# Designing a minibinder against a BlaI/MecI/CopY family regulator

Our target is a BlaI/MecI/CopY family transcriptional regulator from Acidobacteriota.

Target sequence: MSKEKDMLTDAELEIMQVIWEKGKATVRDVYETLNERRKVAYTTVLTMMKLLEHKGFLSRDDSERTHVYRPRRQRQRVVSAMVNDFVERVFQGASRPLLMHLIEENDLSAEEIDQLAELARRKKQ

Starting binder: EETLEELADLQIDELFELKYEASDRFYDRREEAGMSDEEIAEARLEIWESVLAAFVERFDEAFEEGDEEKFEREYEAVRDLLLERFSQ

Folding the sequences together gives this model.
């Protein structure tokens, strides 16, 4: 359909990070964990977890009265996709002149430049 | 509390089901009007996000007051909003 289905917003990624760390979680588990860091409404977490399930990022176990969610996608694969998308935007959009300027002004090492070039080459493949 | 959490869980599942059921005519009308599949999908997503935002707001109000009966009335309002928006 479209590649929007494979990308996460910042808030969705925050929820996925909690669930990846725990291996499985209820909505209440995620809600309580996020509220250790910042205020978030219970229903916001609930709706986002159901959206993540609908998008294929979570699976829900309905065998219990309280639903338990597990990741359906590996953290490494999701993060790599997001990194690749970011690199593509940097190297194709208006950011290329800025990137070259930062390289020149900050004396990036040959290794750092090679890392950026490798990321860009992976994107084009 | 816990009862409101379980009720909200069931009600959101019902909203997902209603969205699925309401979507066919929504797509047909926009397709007949010449909208592309991508434009229709974006319009559907915008409506759905606004419905979920309304649900979250109304739940938070009822939860702060501890009023399960108010929450059920507010759910009915959100369900009606969903059906009205998808009927356009």
């Amino acid at each position: 359909m479209s590649k929007e289905k494979d990308m996460l917003t910042d808030a969705e990624l925050e929820i996925m990070q909690v669930i990846w760390e725990k291996g499985k979680a209820t909505v209440r588990d995620v809600y309580e964990t996020l509220n250790e860091r910042r205020k978030v409404a219970y229903t916001t977490v609930l709706t986002m977890m159901k959206l993540l399930e609908h998008k294929g990022f979570l699976s829900r176990d309905d065998s219990e009265r309280t639903h338990v969610y597990r990741p359906r996608r590996q953290r490494q694969r999701v993060v790599s996709a997001m990194v690749n998308d970011f690199v593509e935007r940097v190297f194709q959009g208006a950011s290329r002149p800025l990137l070259m300027h930062l390289i020149e002004e900050n004396d990036l090492s040959a290794e750092e430049i090679d890392q950026l070039a490798e990321l860009a080459r992976r994107k084009k493949q | 509390e816990e009862t409101l959490e379980e009720l909200a869980d069931l009600q959101i599942d019902e909203l997902f089901e209603l969205k699925y059921e309401a979507s066919d005519r929504f797509y047909d009308r926009r397709e007949e009007a010449g909208m592309s599949d991508e434009e229709i999908a974006e319009a559907r997503l915008e409506i759905w996000e606004s419905v979920l935002a309304a649900f979250v707001e109304r739940f938070d109000e009822a939860f702060e007051e501890g009023d399960e009966e108010k929450f059920e009335r507010e759910y009915e309002a959100v369900r009606d909003l969903l059906l009205e928006r998808f009927s356009q």

Every structure and every effect on binding here is a computer prediction, not a measurement.

## Round 1

We begin with Y20->K/V56->P/D60->E, and the predicted effect is strongly negative. Binder V56 originally rests on target T44 and T47, D60 grazes target A41 and T43, and Y20 has no steady partner. The variant has no reliable placement, so we cannot single out a replacement.

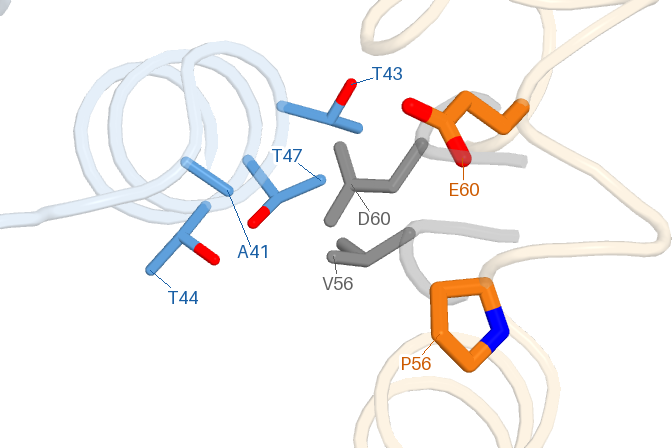
V56->P/D60->E overlaid on the earlier pose near target A41, T43, T44 and T47, with old side chains gray, new ones orange and target residues blue. Here and below, any dashes link polar atoms that lie close in one sampled model; only those that persist from model to model count as bonds in the text.

## Round 2

D13->Y/F59->R is predicted to diminish binding sharply. Binder D13 normally forms salt bridges with target K50 and R60, while F59 covers target T43. No convincing complex forms, perhaps because tyrosine cannot supply the charge those basic residues favor, though the arginine may also matter.

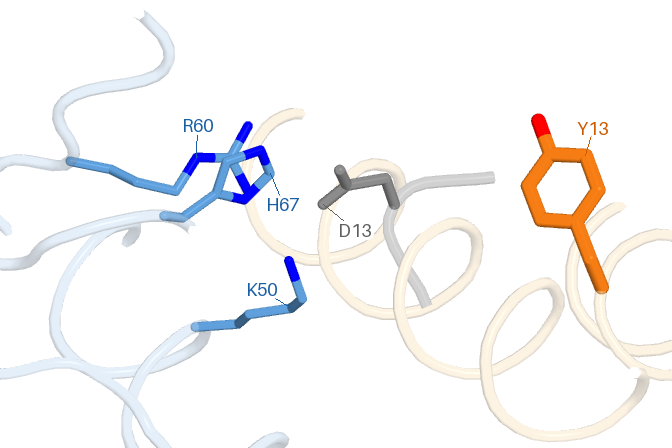
D13->Y overlaid on the earlier pose, near target K50, R60 and H67.

## Round 3

F16->Y/F55->L badly underperforms in silico. Binder F16 lies against target K50, L51 and H54, while F55 makes no lasting contact. Both changes look conservative, yet the docking becomes uncertain, and the contacts don't tell us why.

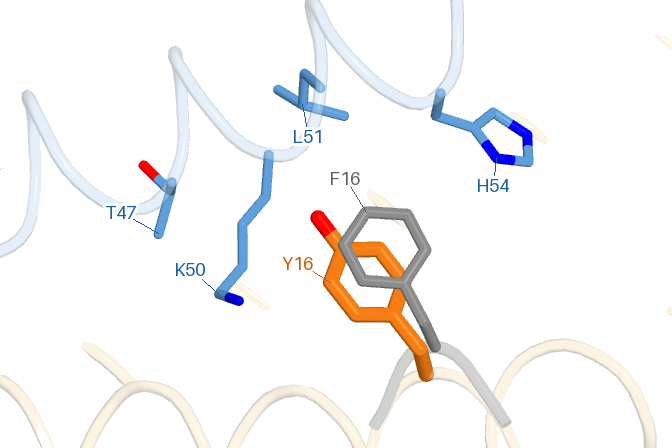
F16->Y overlaid on the earlier pose, among target T47, K50, L51 and H54.

## Round 4

V56->P/D60->E is predicted to boost binding. In the binder's second helix, P56 only brushes target T43 and T44, but the longer E60 now settles against target A41, which may help. This becomes the best design so far. It also points to Y20->K as the problem in round 1, at least in that combination.

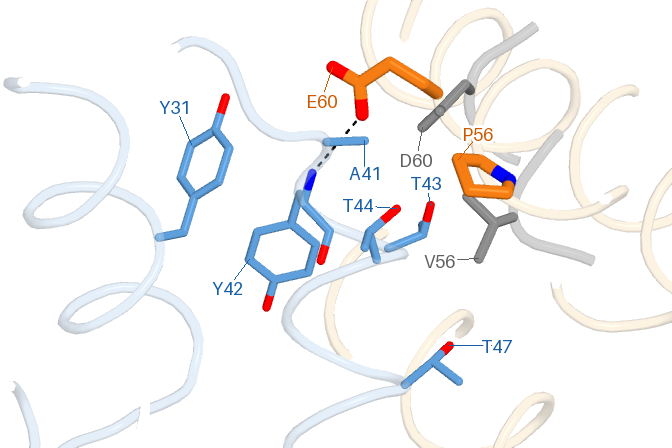
D60->E/V56->P beside target Y31, A41, Y42, T43, T44 and T47.

## Round 5

For E17->D/R44->I, the predicted effect is negative. Neither binder position holds the target steadily, before or after. Binder D13 even adds packing against target K50, so the contacts leave this loss unexplained.

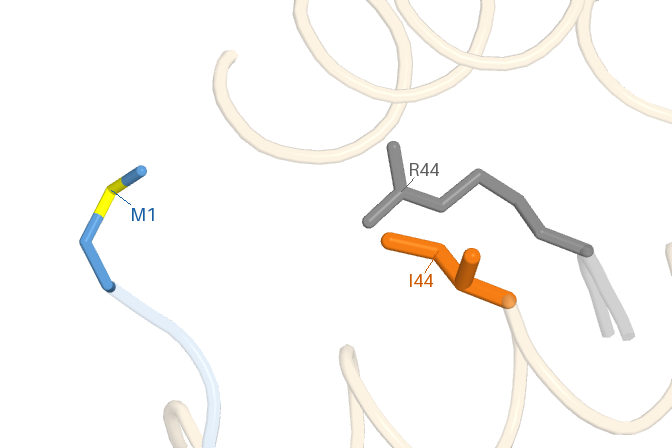
R44->I with target M1.

## Round 6

D9->S/P56->L falls far behind in silico. Binder D9 had a salt bridge to target K50 and a hydrogen bond to target H67, and P56 sat lightly by target T43 and T44. Serine may be too short or leucine an awkward fit, but without a dependable pose we are guessing.

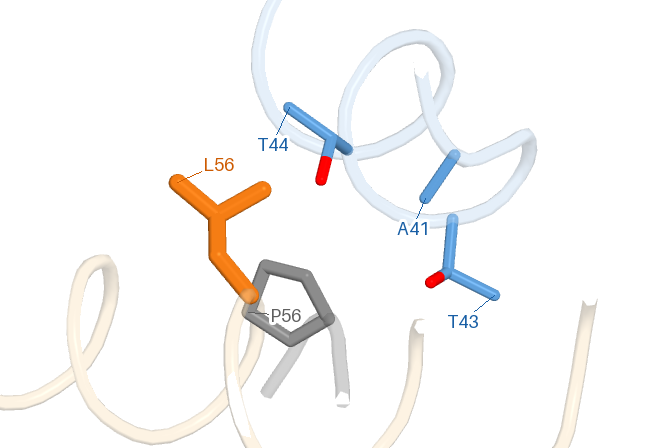
P56->L overlaid on the earlier pose, near target A41, T43 and T44.

## Round 7

With F59->T/L82->A, the predicted effect is positive. Binder T59 scarcely reaches target T43, where the phenylalanine used to rest, and binder P56 now packs there. Removing the ring may let the helix sit closer, although position 82, away from the interface in the third helix, could contribute indirectly. We carry both forward.

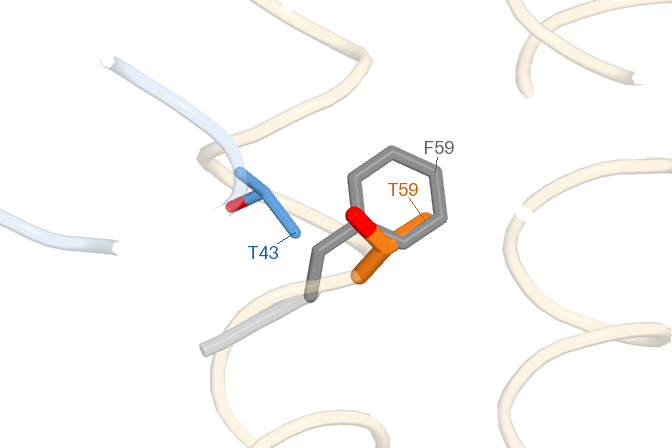
F59->T next to target T43.

## Round 8

D9->E/P56->V/K70->E is predicted to diminish binding severely. Glutamate keeps the charge with which binder D9 engages target K50, but lengthens the side chain. Valine displaces the proline from target T43 and T44, and binder K70 has no partner. No trustworthy pose emerges to separate these effects.

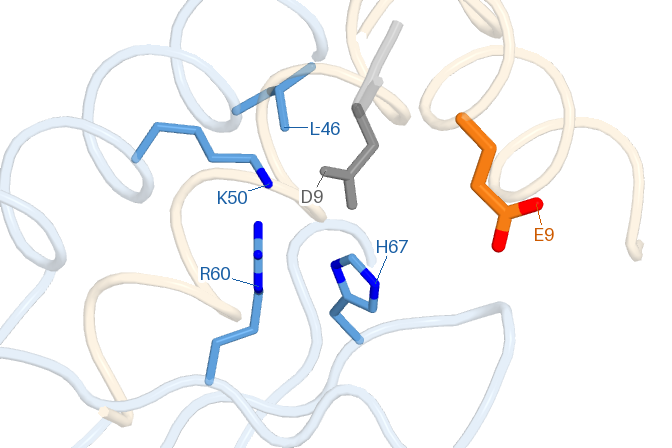
D9->E overlaid on the earlier pose, near target L46, K50, R60 and H67.

## Round 9

The predicted effect of I12->Y/F63->A is strongly negative. In the best design so far, binder I12 nestles against target L46 and K50, and F63 against target Y42 and T43. We enlarge one hydrophobic contact and strip the other, and either could explain why the binder finds no clear position.

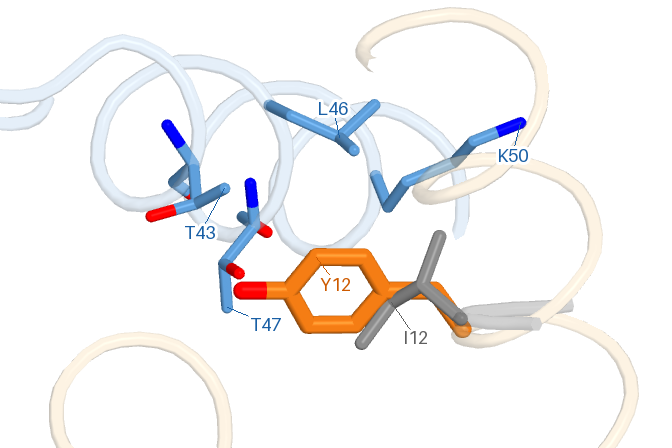
I12->Y overlaid on the earlier pose, near target T43, L46, T47 and K50.

## Round 10

Y20->M/L52->I underperforms by a wide margin in silico. Binder Y20 has by now come to lie on target H54, and L52 on target T47 and L51. Neither new residue keeps a steady contact, and the binder docks differently. Isoleucine branches closer to the backbone than leucine, so shape may be involved.

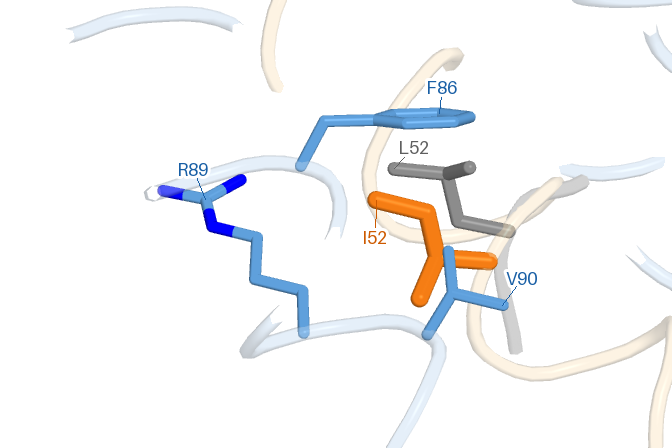
L52->I with the old binder overlaid on the new pose, near target F86, R89 and V90.

## Round 11

D9->Q/E60->Q leaves predicted binding essentially unchanged. Binder Q9 gives up the salt bridge to target K50 and the hydrogen bond to H67, leaning on that histidine instead. Binder Q60 still rests on target A41, while L52 slips off target T47. Neither negative charge seems essential, but we keep the best design so far.

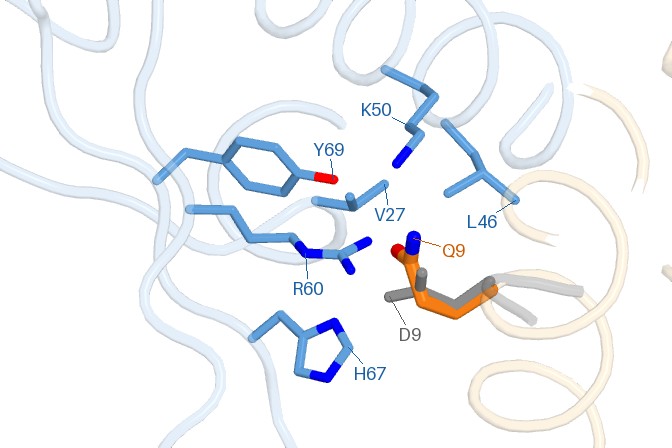
D9->Q among target V27, L46, K50, R60, H67 and Y69.

## Round 12

E1->D/D13->E/L52->F is predicted to diminish binding. Binder E13 keeps both salt bridges but comes close to target E53, so repulsion is a plausible cost. Binder F52 holds target L51 without T47, and position 1 loses its faint touch on target R65.

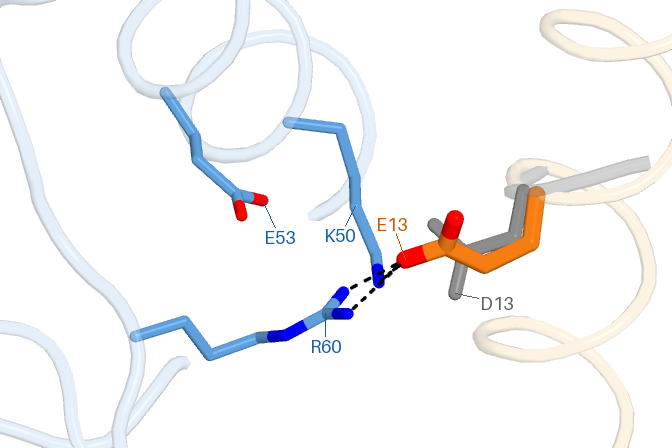
D13->E beside target K50, E53 and R60.

## Round 13

A8->L/F63->M has a large negative predicted effect, and the complex becomes uncertain. Binder A8 just reaches target L46, so leucine may crowd that spot. Flexible methionine may also be a poor substitute for the flat ring against target Y42 and T43.

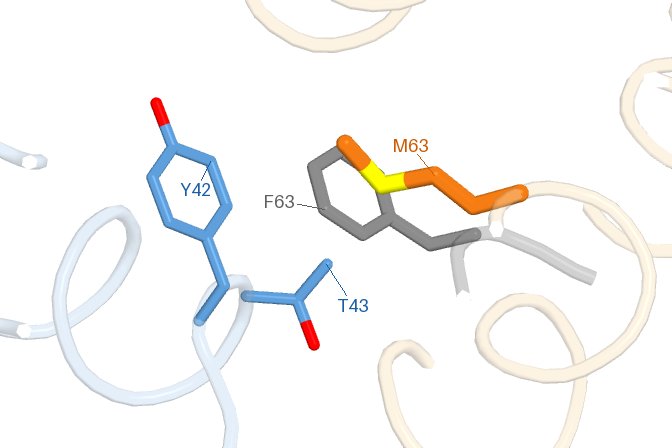
F63->M beside target Y42 and T43.

## Round 14

E2->D/L52->A/P56->S underperforms in silico. Binder S56 makes a hydrogen bond with target T43 involving the backbone, and binder E49 gains a salt bridge to target K55. But binder A52 loses target L51 and hardly reaches T47, and D2 leaves target R65. The lost hydrophobic packing may outweigh the gains.

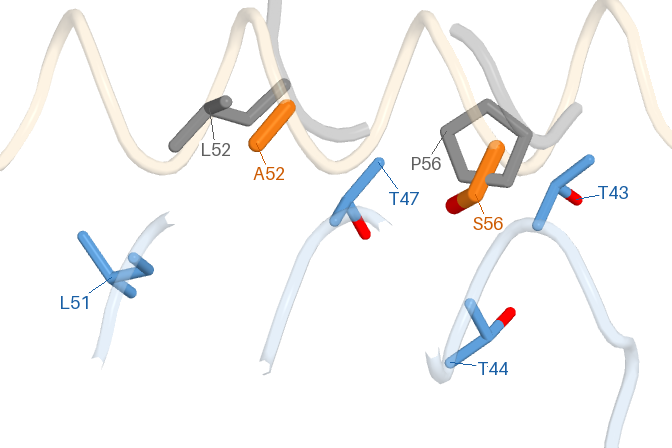
P56->S/L52->A near target T43, T44, T47 and L51.

## Round 15

A8->F/L45->V is predicted to diminish binding greatly. The new ring spreads across target T43, L46 and T47, while binder V45 loses a faint contact with target E4. Look at the neighbors, though: binder E5 loses its salt bridge to target R28, D9 its hydrogen bond to target H67, and I12 its hold on target L46. The ring probably wedges them away.

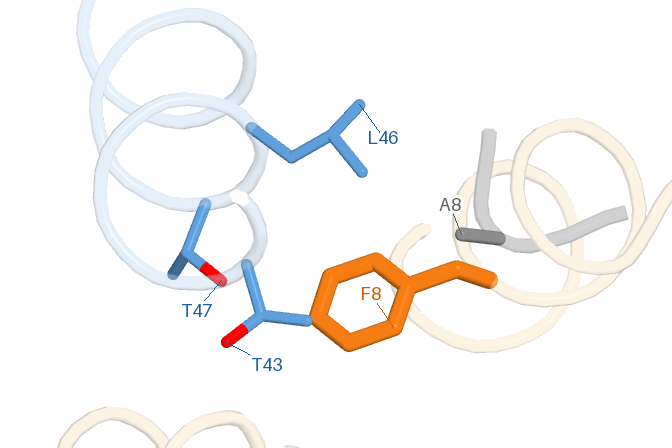
A8->F against target T43, L46 and T47.

## Round 16

For E2->Q/P56->H, the predicted effect is neutral. Binder Q2 still skims target R65, and H56 hydrogen-bonds to target T43 and T44. Binder L45, W48 and E49 pick up contacts, but F16 lets go of target K50 and H54. Gains and losses seem to cancel, so the proline stays.

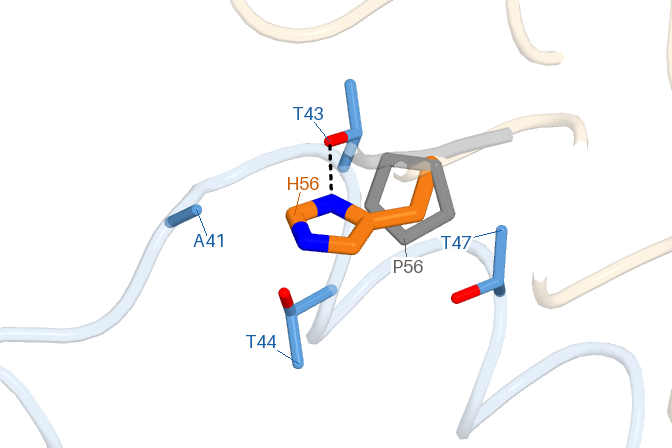
P56->H near target A41, T43, T44 and T47.

## Round 17

F16->D/Y20->L/E60->H performs about level with the best design so far in silico. Binder D16 trades broad packing for a salt bridge with target K50, while D9 loses its own. Binder L20 leaves target H54, and H60 only grazes target A41 and T43. Binder K19, L45 and W48 make new contacts that may compensate. We keep none of these replacements.

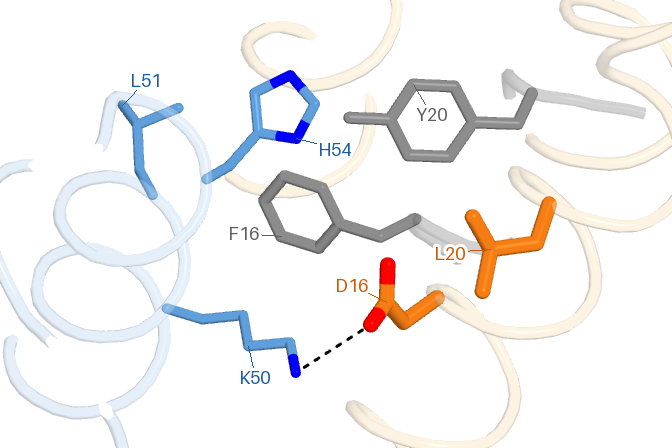
F16->D/Y20->L near target K50, L51 and H54.

## Round 18

D9->Q/E21->A/E84->R outperforms the best design so far in silico and takes its place. Binder Q9 exchanges its predecessor's salt bridge and hydrogen bond for light contact with target V27, L46 and H67. Positions 21 and 84 have no steady partners either way. The contacts don't explain the gain, and glutamine was also present in the neutral round 11.

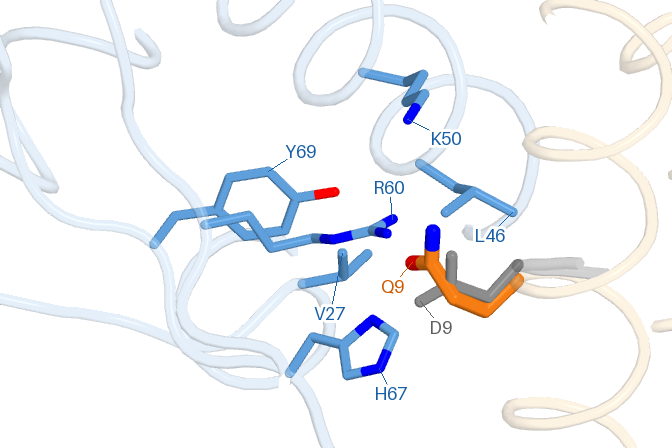
D9->Q surrounded by target V27, L46, K50, R60, H67 and Y69.

## Round 19

With E1->S/E49->K/A77->E, the predicted effect is heavily negative. Of these binder residues, only E1 was touching the target, faintly at R65. The variant has no credible pose, and the contacts offer little explanation.

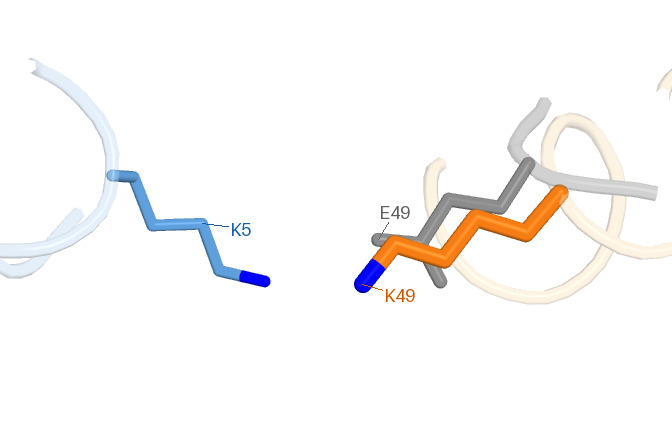
E49->K overlaid on the earlier pose, near target K5.

## What this target wants

The best design comes from round 18 and carries D9->Q/E21->A/V56->P/F59->T/D60->E/L82->A/E84->R. It far outperforms the start in silico, with a confidently modelled interface.

Final binder: EETLEELAQLQIDELFELKYAASDRFYDRREEAGMSDEEIAEARLEIWESVLAAFPERTEEAFEEGDEEKFEREYEAVRDLALRRFSQ

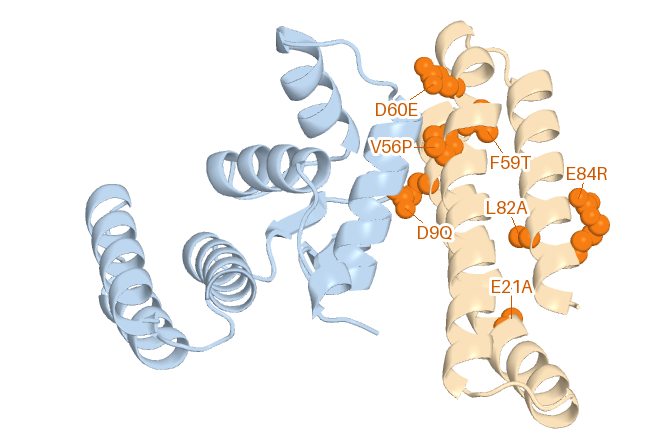
The final complex, with the target pale blue, the binder pale orange and side chains that differ from the start as orange spheres.

On the binder's first helix, the predictions favor acids facing the target's basic residues: E5 to R28, E6 to R65, and the short D13 to K50 and R60. Position 9 can be a neutral glutamine. Binder I12 and F16 pack along target L46, K50, L51 and H54, and Y20 hydrogen-bonds to that histidine, although round 17 suggests positions 16 and 20 can change together.

On the second helix, they favor leucine at 52 against target L51, proline at 56 over target T43 and T44, a small threonine at 59, glutamate or glutamine at 60 on target A41, and phenylalanine at 63 against target Y42 and T43.

They argue against bulk at binder positions 8 and 12, lysine at 20, and replacing D13, L52 or F63. Since these replacements all came in combinations, treat those warnings as inferences.